Substitutions in a minibinder modelled against a Porphyromonas 4'-phosphopantetheinyl transferase family protein

The target is a 4'-phosphopantetheinyl transferase family protein from Porphyromonas.

Target sequence: MLPRASSVQIEQVEGLPDGIALYLCRFTSKGRKEQLSGERKEQLNRGRELVLHLIQEALSLPSPPELAHHPSGAPFLPQHPEKSISISHAEGVVAVLLAPSTYRLGVDVERRRPQLLRVQTKYLHDDELPMLFPSVPGELTALTLLWSAKEALFKLLQPPSQSLLDFHLKDFSLLPSALGRIGLFPSAPHPALCASDCSSFAAPDQPSPSDLRPFSSGLLTFEASSSSSRLVPLSFNLYDDFLLTYCWTRE

Starting binder sequence: MKKRVKKLAKKFLKKLKGTSLKEFSKFIKKVIPGSEEFKKEYGLSEEELAFFLTVLINNWHVVNQ

This is the structural model for those sequences.
Amino acid sequence: MLPRASSVQIEQVEGLPDGIALYLCRFTSKGRKEQLSGERKEQLNRGRELVLHLIQEALSLPSPPELAHHPSGAPFLPQHPEKSISISHAEGVVAVLLAPSTYRLGVDVERRRPQLLRVQTKYLHDDELPMLFPSVPGELTALTLLWSAKEALFKLLQPPSQSLLDFHLKDFSLLPSALGRIGLFPSAPHPALCASDCSSFAAPDQPSPSDLRPFSSGLLTFEASSSSSRLVPLSFNLYDDFLLTYCWTRE
Amino acid sequence: MKKRVKKLAKKFLKKLKGTSLKEFSKFIKKVIPGSEEFKKEYGLSEEELAFFLTVLINNWHVVNQ
């Protein structure tokens, strides 16, 4: 029987403005013991190759493009100055956001990280978590969402302070859950959403095979203190085992 | 199905042109609690409503920049 190859799933986030494209590339993170050892190094670089492949396809290029980085770490395409790009990765997932160069972009993917429970004062104002939790189910999910949103905003705005505290959540809207609507009453919350119920002894969030669609999405509104009360909208998608934040603004 | 829903969302985006982000957020919050009436009025499934709202939140600031 033919051996099964590592699964790769590519999804384009739907409903974006014309000219703006956001790609998610999910590949199964085989347990390190289950990876084919002869191909391990090639598969560890797979995320980078997938980014280049996605850009090649999105721009209809005859070969993979050159990808370079500014001193800030921000990526750019030297051969395509008419395009802006933002890239983020986490274990087994890559996000690529492309738009015309008239836009600044921010994108971030994150898996739940219990360490965020211990560093809240480094990136959160006192009123931010209570605004989201418990409306966003799971305290760790809400903390991860705020962290990811501020990372995406940092890419978008690059504040002189270089501090995530420059951003202050002012409002949010959580859209109806598409997954929760299929049964009206799901039998139990997903285990990853409930990981924070016992914070002092909580097990890490367990990744599970991901649905290709988010179970929820919404809008966050931030104030950037360095921008004289500028309000900045940011969109988010919640998936079973990671979350995605994304934003853009015209130059 | 998604083509029809996108057309409906674009109609609403035209009505929302010139609104502030605060006014837009208030509109979204009104639609979310009233989703059964809104779905029935416009013939939307639950999945279609979620997509409709997604198109609104992702396109509002492009039409209002």

All structures here are predictions, and the binding outcomes are computed from them rather than measured.

The first candidate carries K22L/S25H in binder helix 2, where Lys22 has no steady target contact and Ser25 hydrogen bonds to target Asp171. It outperforms the starting design in silico by a wide margin and becomes the parent. Leu22 rests against target Asp171 and Leu231, while His25 contacts target Asp171, Phe172 and Leu219 and hydrogen bonds to Ser173 and Thr221. Together they probably seat the helix better across these strands, with the imidazole ring offering both packing surface and polar atoms.

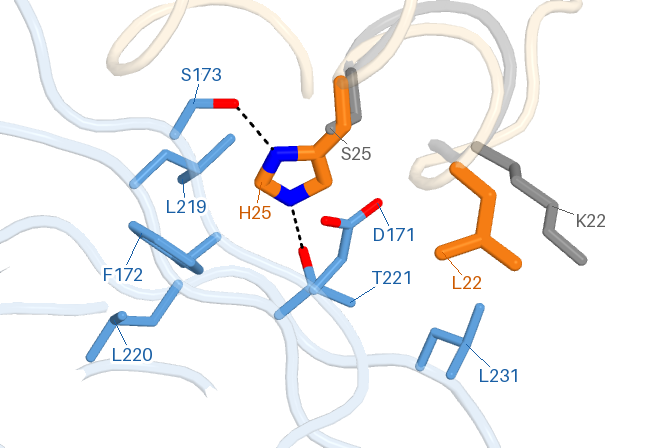
K22L/S25H, with old side chains in gray, new ones in orange and target residues, including Asp171, Ser173, Thr221 and Leu231, in blue. The close-ups each come from a single predicted structure, whose polar contacts are dashed; some don't hold up in repeat predictions, and the text doesn't count them.

H25Q/N59I replaces that histidine and the binder's helix 3 Asn59, which hydrogen bonds to the target Gly15 backbone and touches Pro17. The pair is computed to be strongly unfavorable. Gln25 keeps the histidine's partners, whereas Ile59 loses the backbone bond. That loss is a plausible cause, although some neighboring helix 2 contacts also disappear.

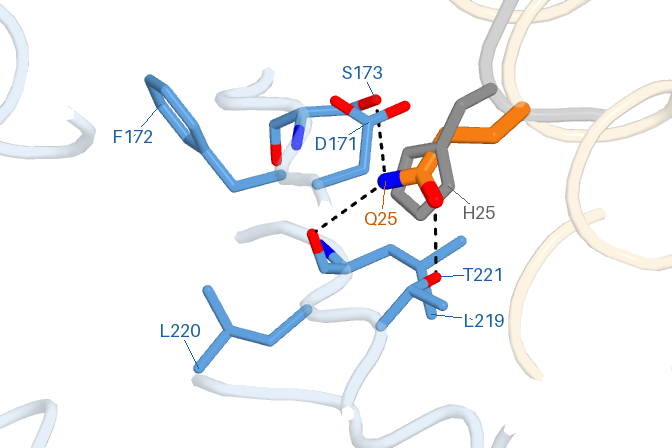
H25Q beside target Asp171, Ser173, Leu219 and Thr221.

L21K/L22F/L53V/N58I alters both helices. Binder Leu21 and Leu22 share target Leu231, binder Leu53 meets target Leu175 and Pro176, and binder Asn58 contacts target Leu16 and Trp248 while hydrogen bonding to Ser235. The candidate is expected to be a far weaker binder. It cannot be placed reliably on the target, so contacts do not explain the result.

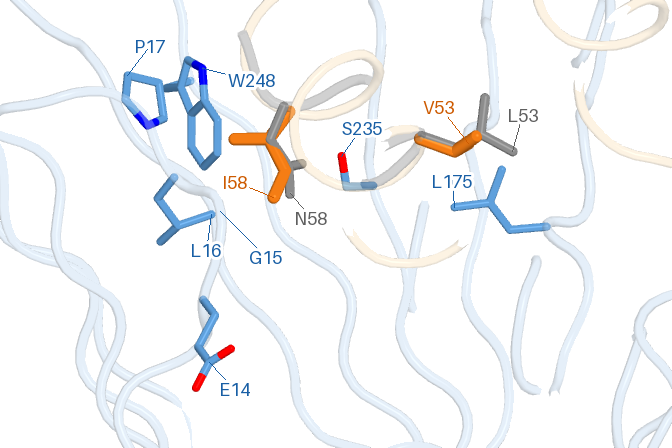
N58I and L53V laid onto the parent's pose, near target Leu16, Leu175, Ser235 and Trp248.

In L21V/A50E/H61Q/V62E, the outgoing Leu21 contacts target Thr221 and Leu231 through Pro233, and Ala50 grazes target Pro176. Binder His61 and Val62 touch target Pro17, with the histidine also hydrogen bonding to Trp248. The set is computed to be favorable and is carried forward. Val21 keeps target Thr221 and Leu231, Glu50 and Gln61 hydrogen bond to the backbones of target Ala178 and Trp248, respectively, and Glu62 bonds to target Tyr103. The added polar contacts along helix 3 may account for the gain, but no substitution is isolated.

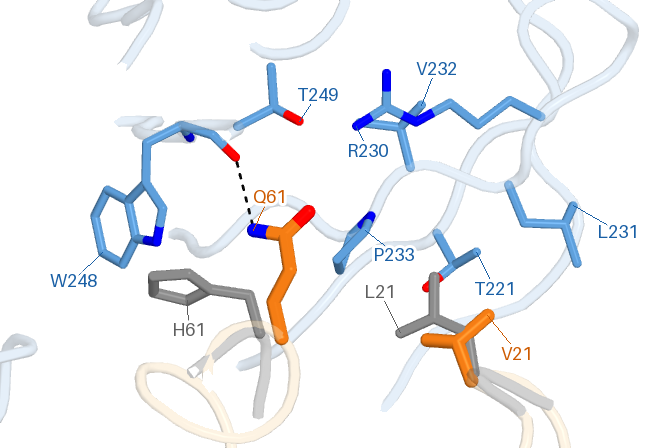
L21V and H61Q with target Thr221, Leu231, Pro233 and Trp248.

K11E/F24L/V31T changes binder Phe24, which lies against target Leu219, and two residues without steady target contacts. It performs about as well as the parent in silico and is not retained. Leu24 still reaches target Leu219, suggesting that this contact needs no aromatic ring.

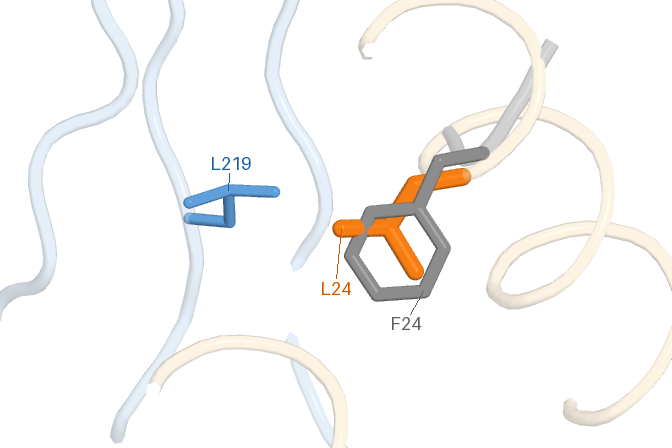
F24L next to target Leu219.

V21S/H25M/N59I/E62M replaces binder Val21, beside target Thr221 and Leu231, and the side chains that hydrogen bond to target Ser173, Thr221, Gly15 and Tyr103. It greatly underperforms in silico, and no dependable binding arrangement emerges. Methionine and isoleucine are poor replacements for hydrogen-bonding groups, which may contribute.

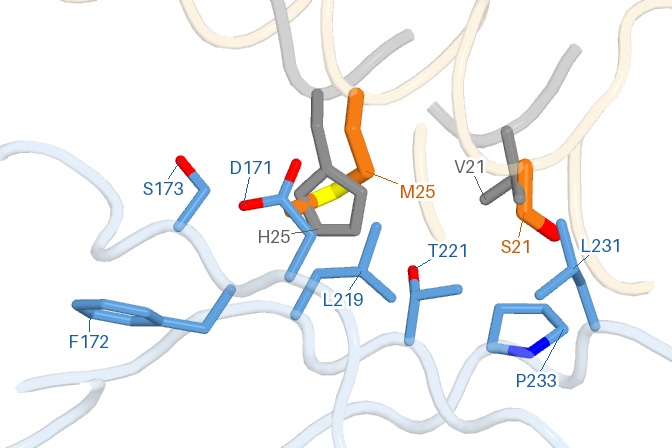
H25M and V21S with target Ser173, Leu219, Thr221 and Leu231.

F24W/K29L/E47R involves binder Phe24 at target Leu219, binder Glu47 at the fringe of target Ala178 and Arg213, and binder Lys29, which forms a salt bridge with target Asp171 and bonds to the Phe172 backbone. A much weaker binder is expected. Trp24 has no steady contact, Leu29 loses the lysine's polar interactions, and Arg47 brings positive charge near target Arg213. Lost packing and poorer charge pairing could both matter.

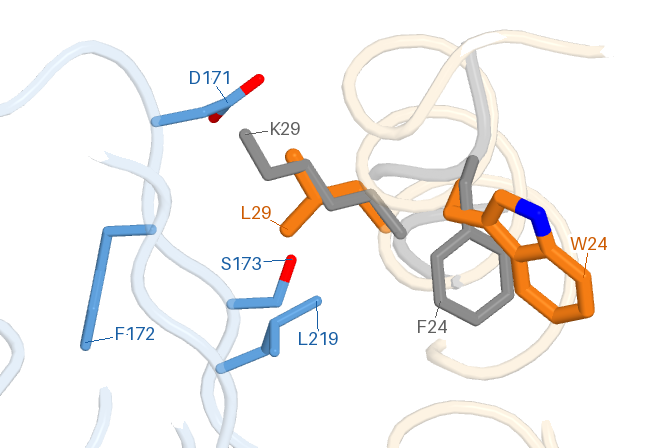
K29L and F24W near target Asp171, Phe172, Ser173 and Leu219.

Q61W/Q65Y acts near the binder's C terminus, where Gln61 touches target Pro233 and hydrogen bonds to the Trp248 backbone, and binder Gln65 has no steady partner. The change is computed to be unfavorable. Trp61 contacts target Pro233 and Thr249 without the backbone bond, and Tyr65 only brushes target Leu231. Aromatic bulk apparently does not make up for the bond.

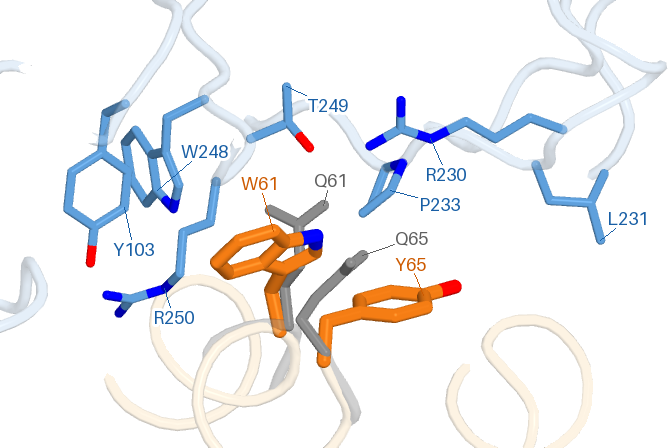
Q61W/Q65Y among target Leu231, Pro233, Trp248 and Thr249.

K14E/I32V reverses the charge of binder Lys14, which lacks a steady target contact, and shortens binder Ile32, which touches target Pro176. The effect is computed to be neutral, and the parent stays. Val32 keeps the proline contact, so a smaller branched side chain seems sufficient.

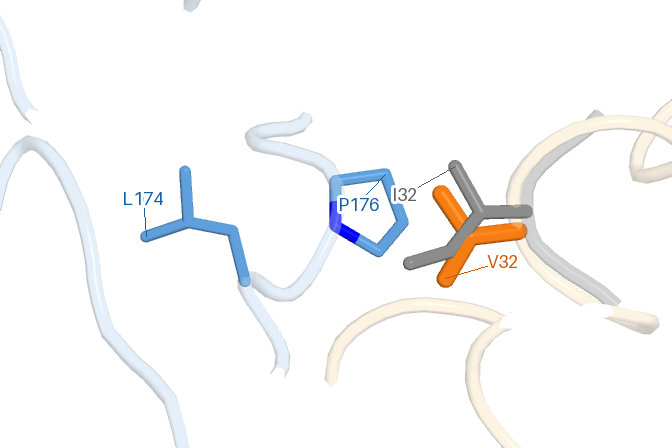
I32V beside target Leu174 and Pro176.

F24M/E46Q changes the binder residues lying against target Leu219 and Ala178, respectively. Predicted binding is essentially unchanged, and neither substitution is kept. Met24 only skims target Leu219, while Gln46 still meets target Ala178, suggesting that a charge at position 46 is dispensable.

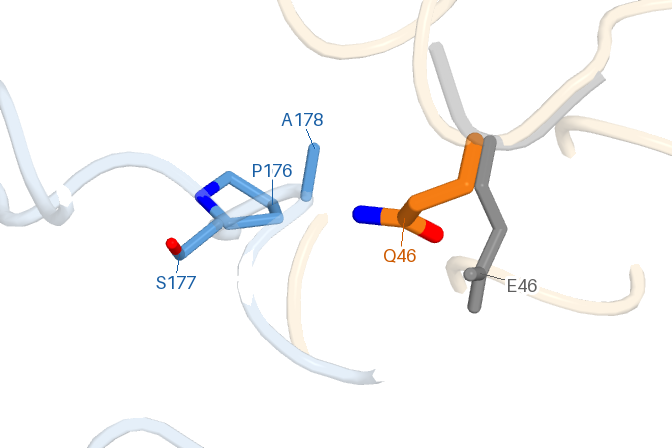
E46Q with target Pro176, Ser177 and Ala178.

V55H/N59W/Q61D/E62W lies wholly in helix 3. Binder Val55 grazes target Gly15, and the other three residues hydrogen bond to target Gly15, Trp248 and Tyr103. The candidate is computed to be highly unfavorable. Its placement is uncertain, so crowding of the target loop around Pro17 by the tryptophans is only a conjecture.

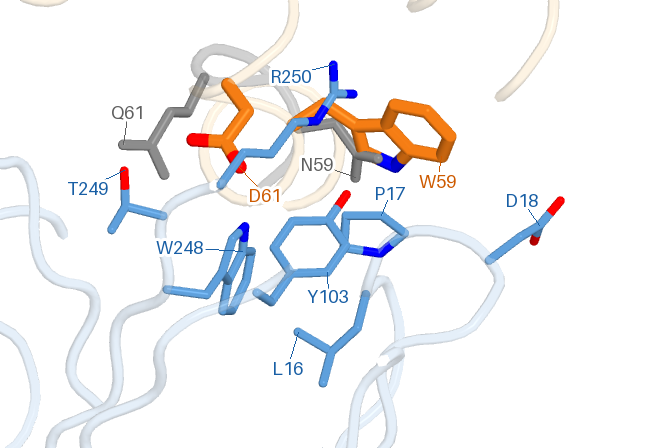
N59W and Q61D with target Pro17, Tyr103 and Trp248.

In K2Y/E46L/L49F, the original Lys2 forms a salt bridge with target Glu14, Glu46 touches target Ala178, and Leu49 scarcely reaches target Pro176. The candidate roughly matches the parent in silico and is not adopted. Tyr2 hydrogen bonds to target Glu14, Leu46 keeps the alanine contact, and Phe49 settles against the proline. These positions appear to accept varied chemistry.

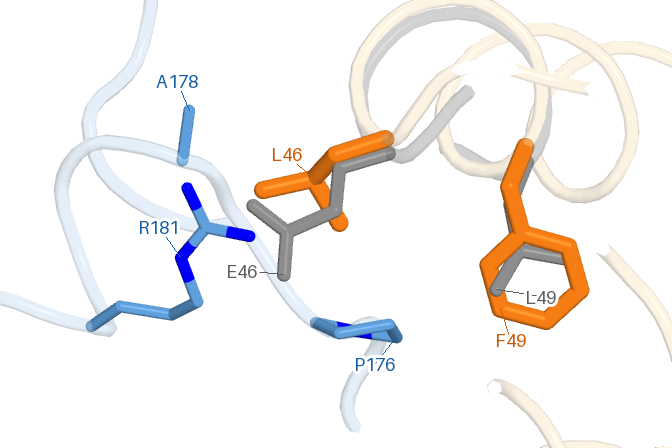
E46L and L49F near target Pro176, Ala178 and Arg181.

H25Y/I28L/N59S/E62L replaces binder His25 and Ile28, both in contact with target Ser173, along with the hydrogen-bond partners of target Gly15 and Tyr103. It is expected to bind far more weakly. The prediction yields no trustworthy complex, leaving the cause unresolved.

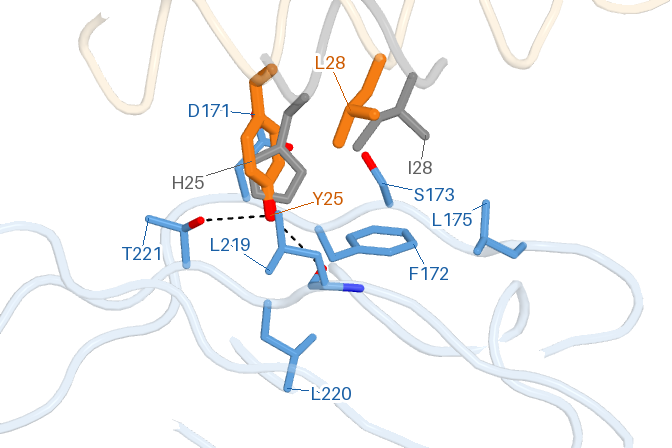
H25Y and I28L with target Ser173, Leu175, Leu219 and Thr221.

F24L/P33A/E46D revisits the binder's contacts with target Leu219 and Ala178 and replaces binder Pro33, which has no steady partner. This candidate outperforms the parent in silico and takes its place. Leu24 and Asp46 keep the existing contacts, while binder Val21, His25 and Lys29 gain contacts with target Pro233, Leu220 and Ser173, respectively. Removing a proline may let helix 2 sit more closely, and F24L appeared earlier in a neutral set, but the individual contributions are not separated.

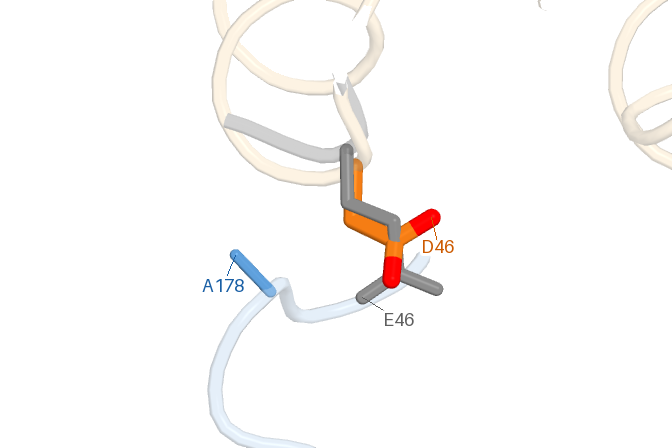
E46D next to target Ala178.

V21F/H25N/K29V/N59F changes those three helix 2 residues, which span the target strands from Asp171 across to Pro233, plus binder Asn59 at target Gly15. The combination is computed to be strongly unfavorable. Phe21 reaches toward target Phe172, Asn25 retains only a bond to target Ser173, Val29 loses the salt bridge, and Phe59 loses the backbone bond. Binder Leu22 and Leu24 also lose their contacts, suggesting that helix 2 fits less well.

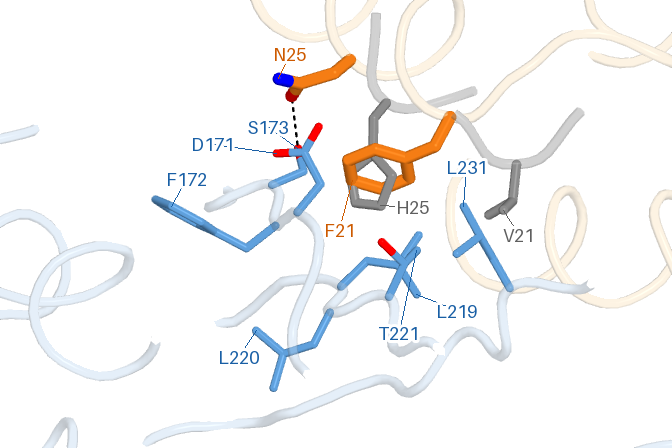
V21F and H25N among target Phe172, Ser173, Leu219 and Thr221.

I57E/Q61F replaces binder Ile57, which lies on target Leu175, Gly218 and Leu219, and binder Gln61, the partner of the target Trp248 backbone. The candidate underperforms in silico. Glu57 keeps the same neighbors, while Phe61 contacts target Trp248 through Arg250 without the hydrogen bond. Placing a carboxylate against leucines is probably costly, and the missing bond echoes Q61W.

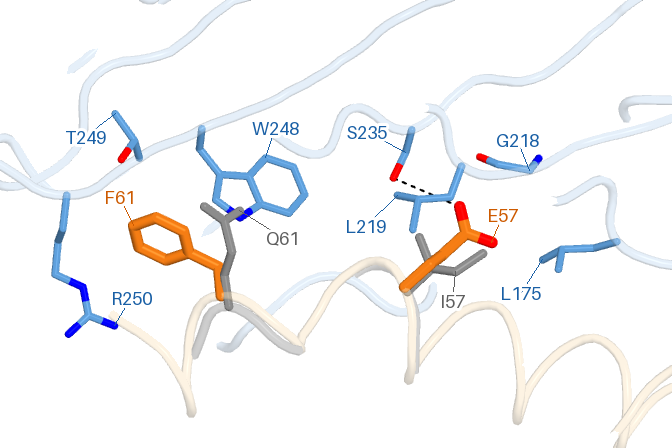
I57E/Q61F with target Leu175, Leu219, Trp248 and Arg250.

V21S/I28Q puts polar side chains at binder Val21, which contacts target Thr221, Leu231 and Pro233, and binder Ile28, which contacts target Ser173. The result is expected to be a much weaker binder. Ser21 and Gln28 hydrogen bond to target Thr221 and Ser173, respectively, but the binder shifts and its Leu22 and Leu24 leave target Leu231 and Leu219. The new bonds seem not to repay the lost nonpolar packing.

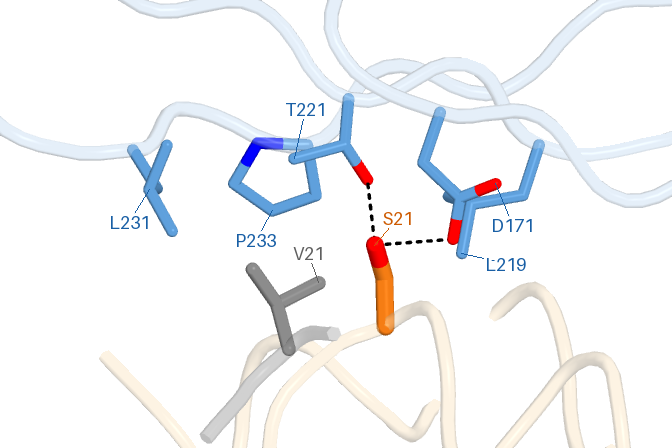
V21S near target Thr221, Leu231 and Pro233.

The best design overall is the parent established by F24L/P33A/E46D. It carries L21V/K22L/F24L/S25H/P33A/E46D/A50E/H61Q/V62E relative to the start, which it far outperforms in silico, and its interface is predicted with confidence.

Final binder sequence: MKKRVKKLAKKFLKKLKGTSVLELHKFIKKVIAGSEEFKKEYGLSDEELEFFLTVLINNWQEVNQ

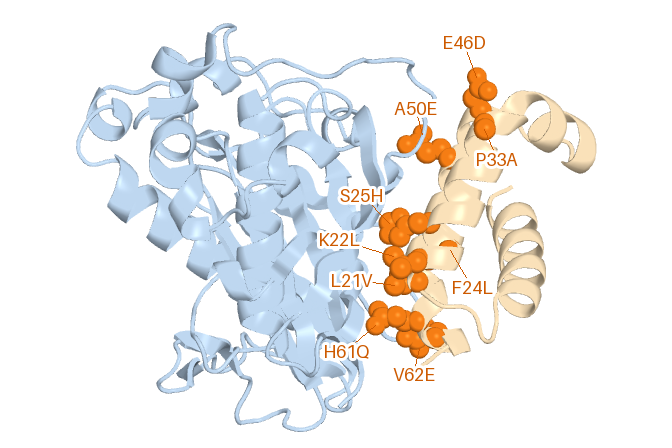
The final complex, with the target in pale blue, the binder in pale orange and side chains that differ from the start as orange spheres.

The predictions favor an interface carried by binder helices 2 and 3, although each preference is inferred from combined substitutions. On helix 2, they favor aliphatic side chains at positions 21, 22, 24 and 28, facing target Leu231, Leu219 and Ser173. Among these sit binder His25, bonded to target Ser173 and Thr221, and binder Lys29, paired with target Asp171. On helix 3, the favored design keeps nonpolar Leu53 and Ile57 against target Leu175. Its amides Asn58, Asn59 and Gln61 hydrogen bond to target Ser235 and the Gly15 and Trp248 backbones, while its Glu50 and Glu62 bond to the target Ala178 backbone and Tyr103.

Binder positions 2, 32, 46 and 49 appear tolerant of the changes tried. The predictions disfavor sets that put serine or bulkier residues such as lysine and phenylalanine at 21, tryptophan at 24, a nonpolar residue at 29, a carboxylate at 57, tryptophan or phenylalanine at 61, or positive charge near target Arg213. They most consistently favor keeping binder His25 and Asn59: every candidate replacing Asn59 underperforms greatly in silico, and His25 is never replaced without it.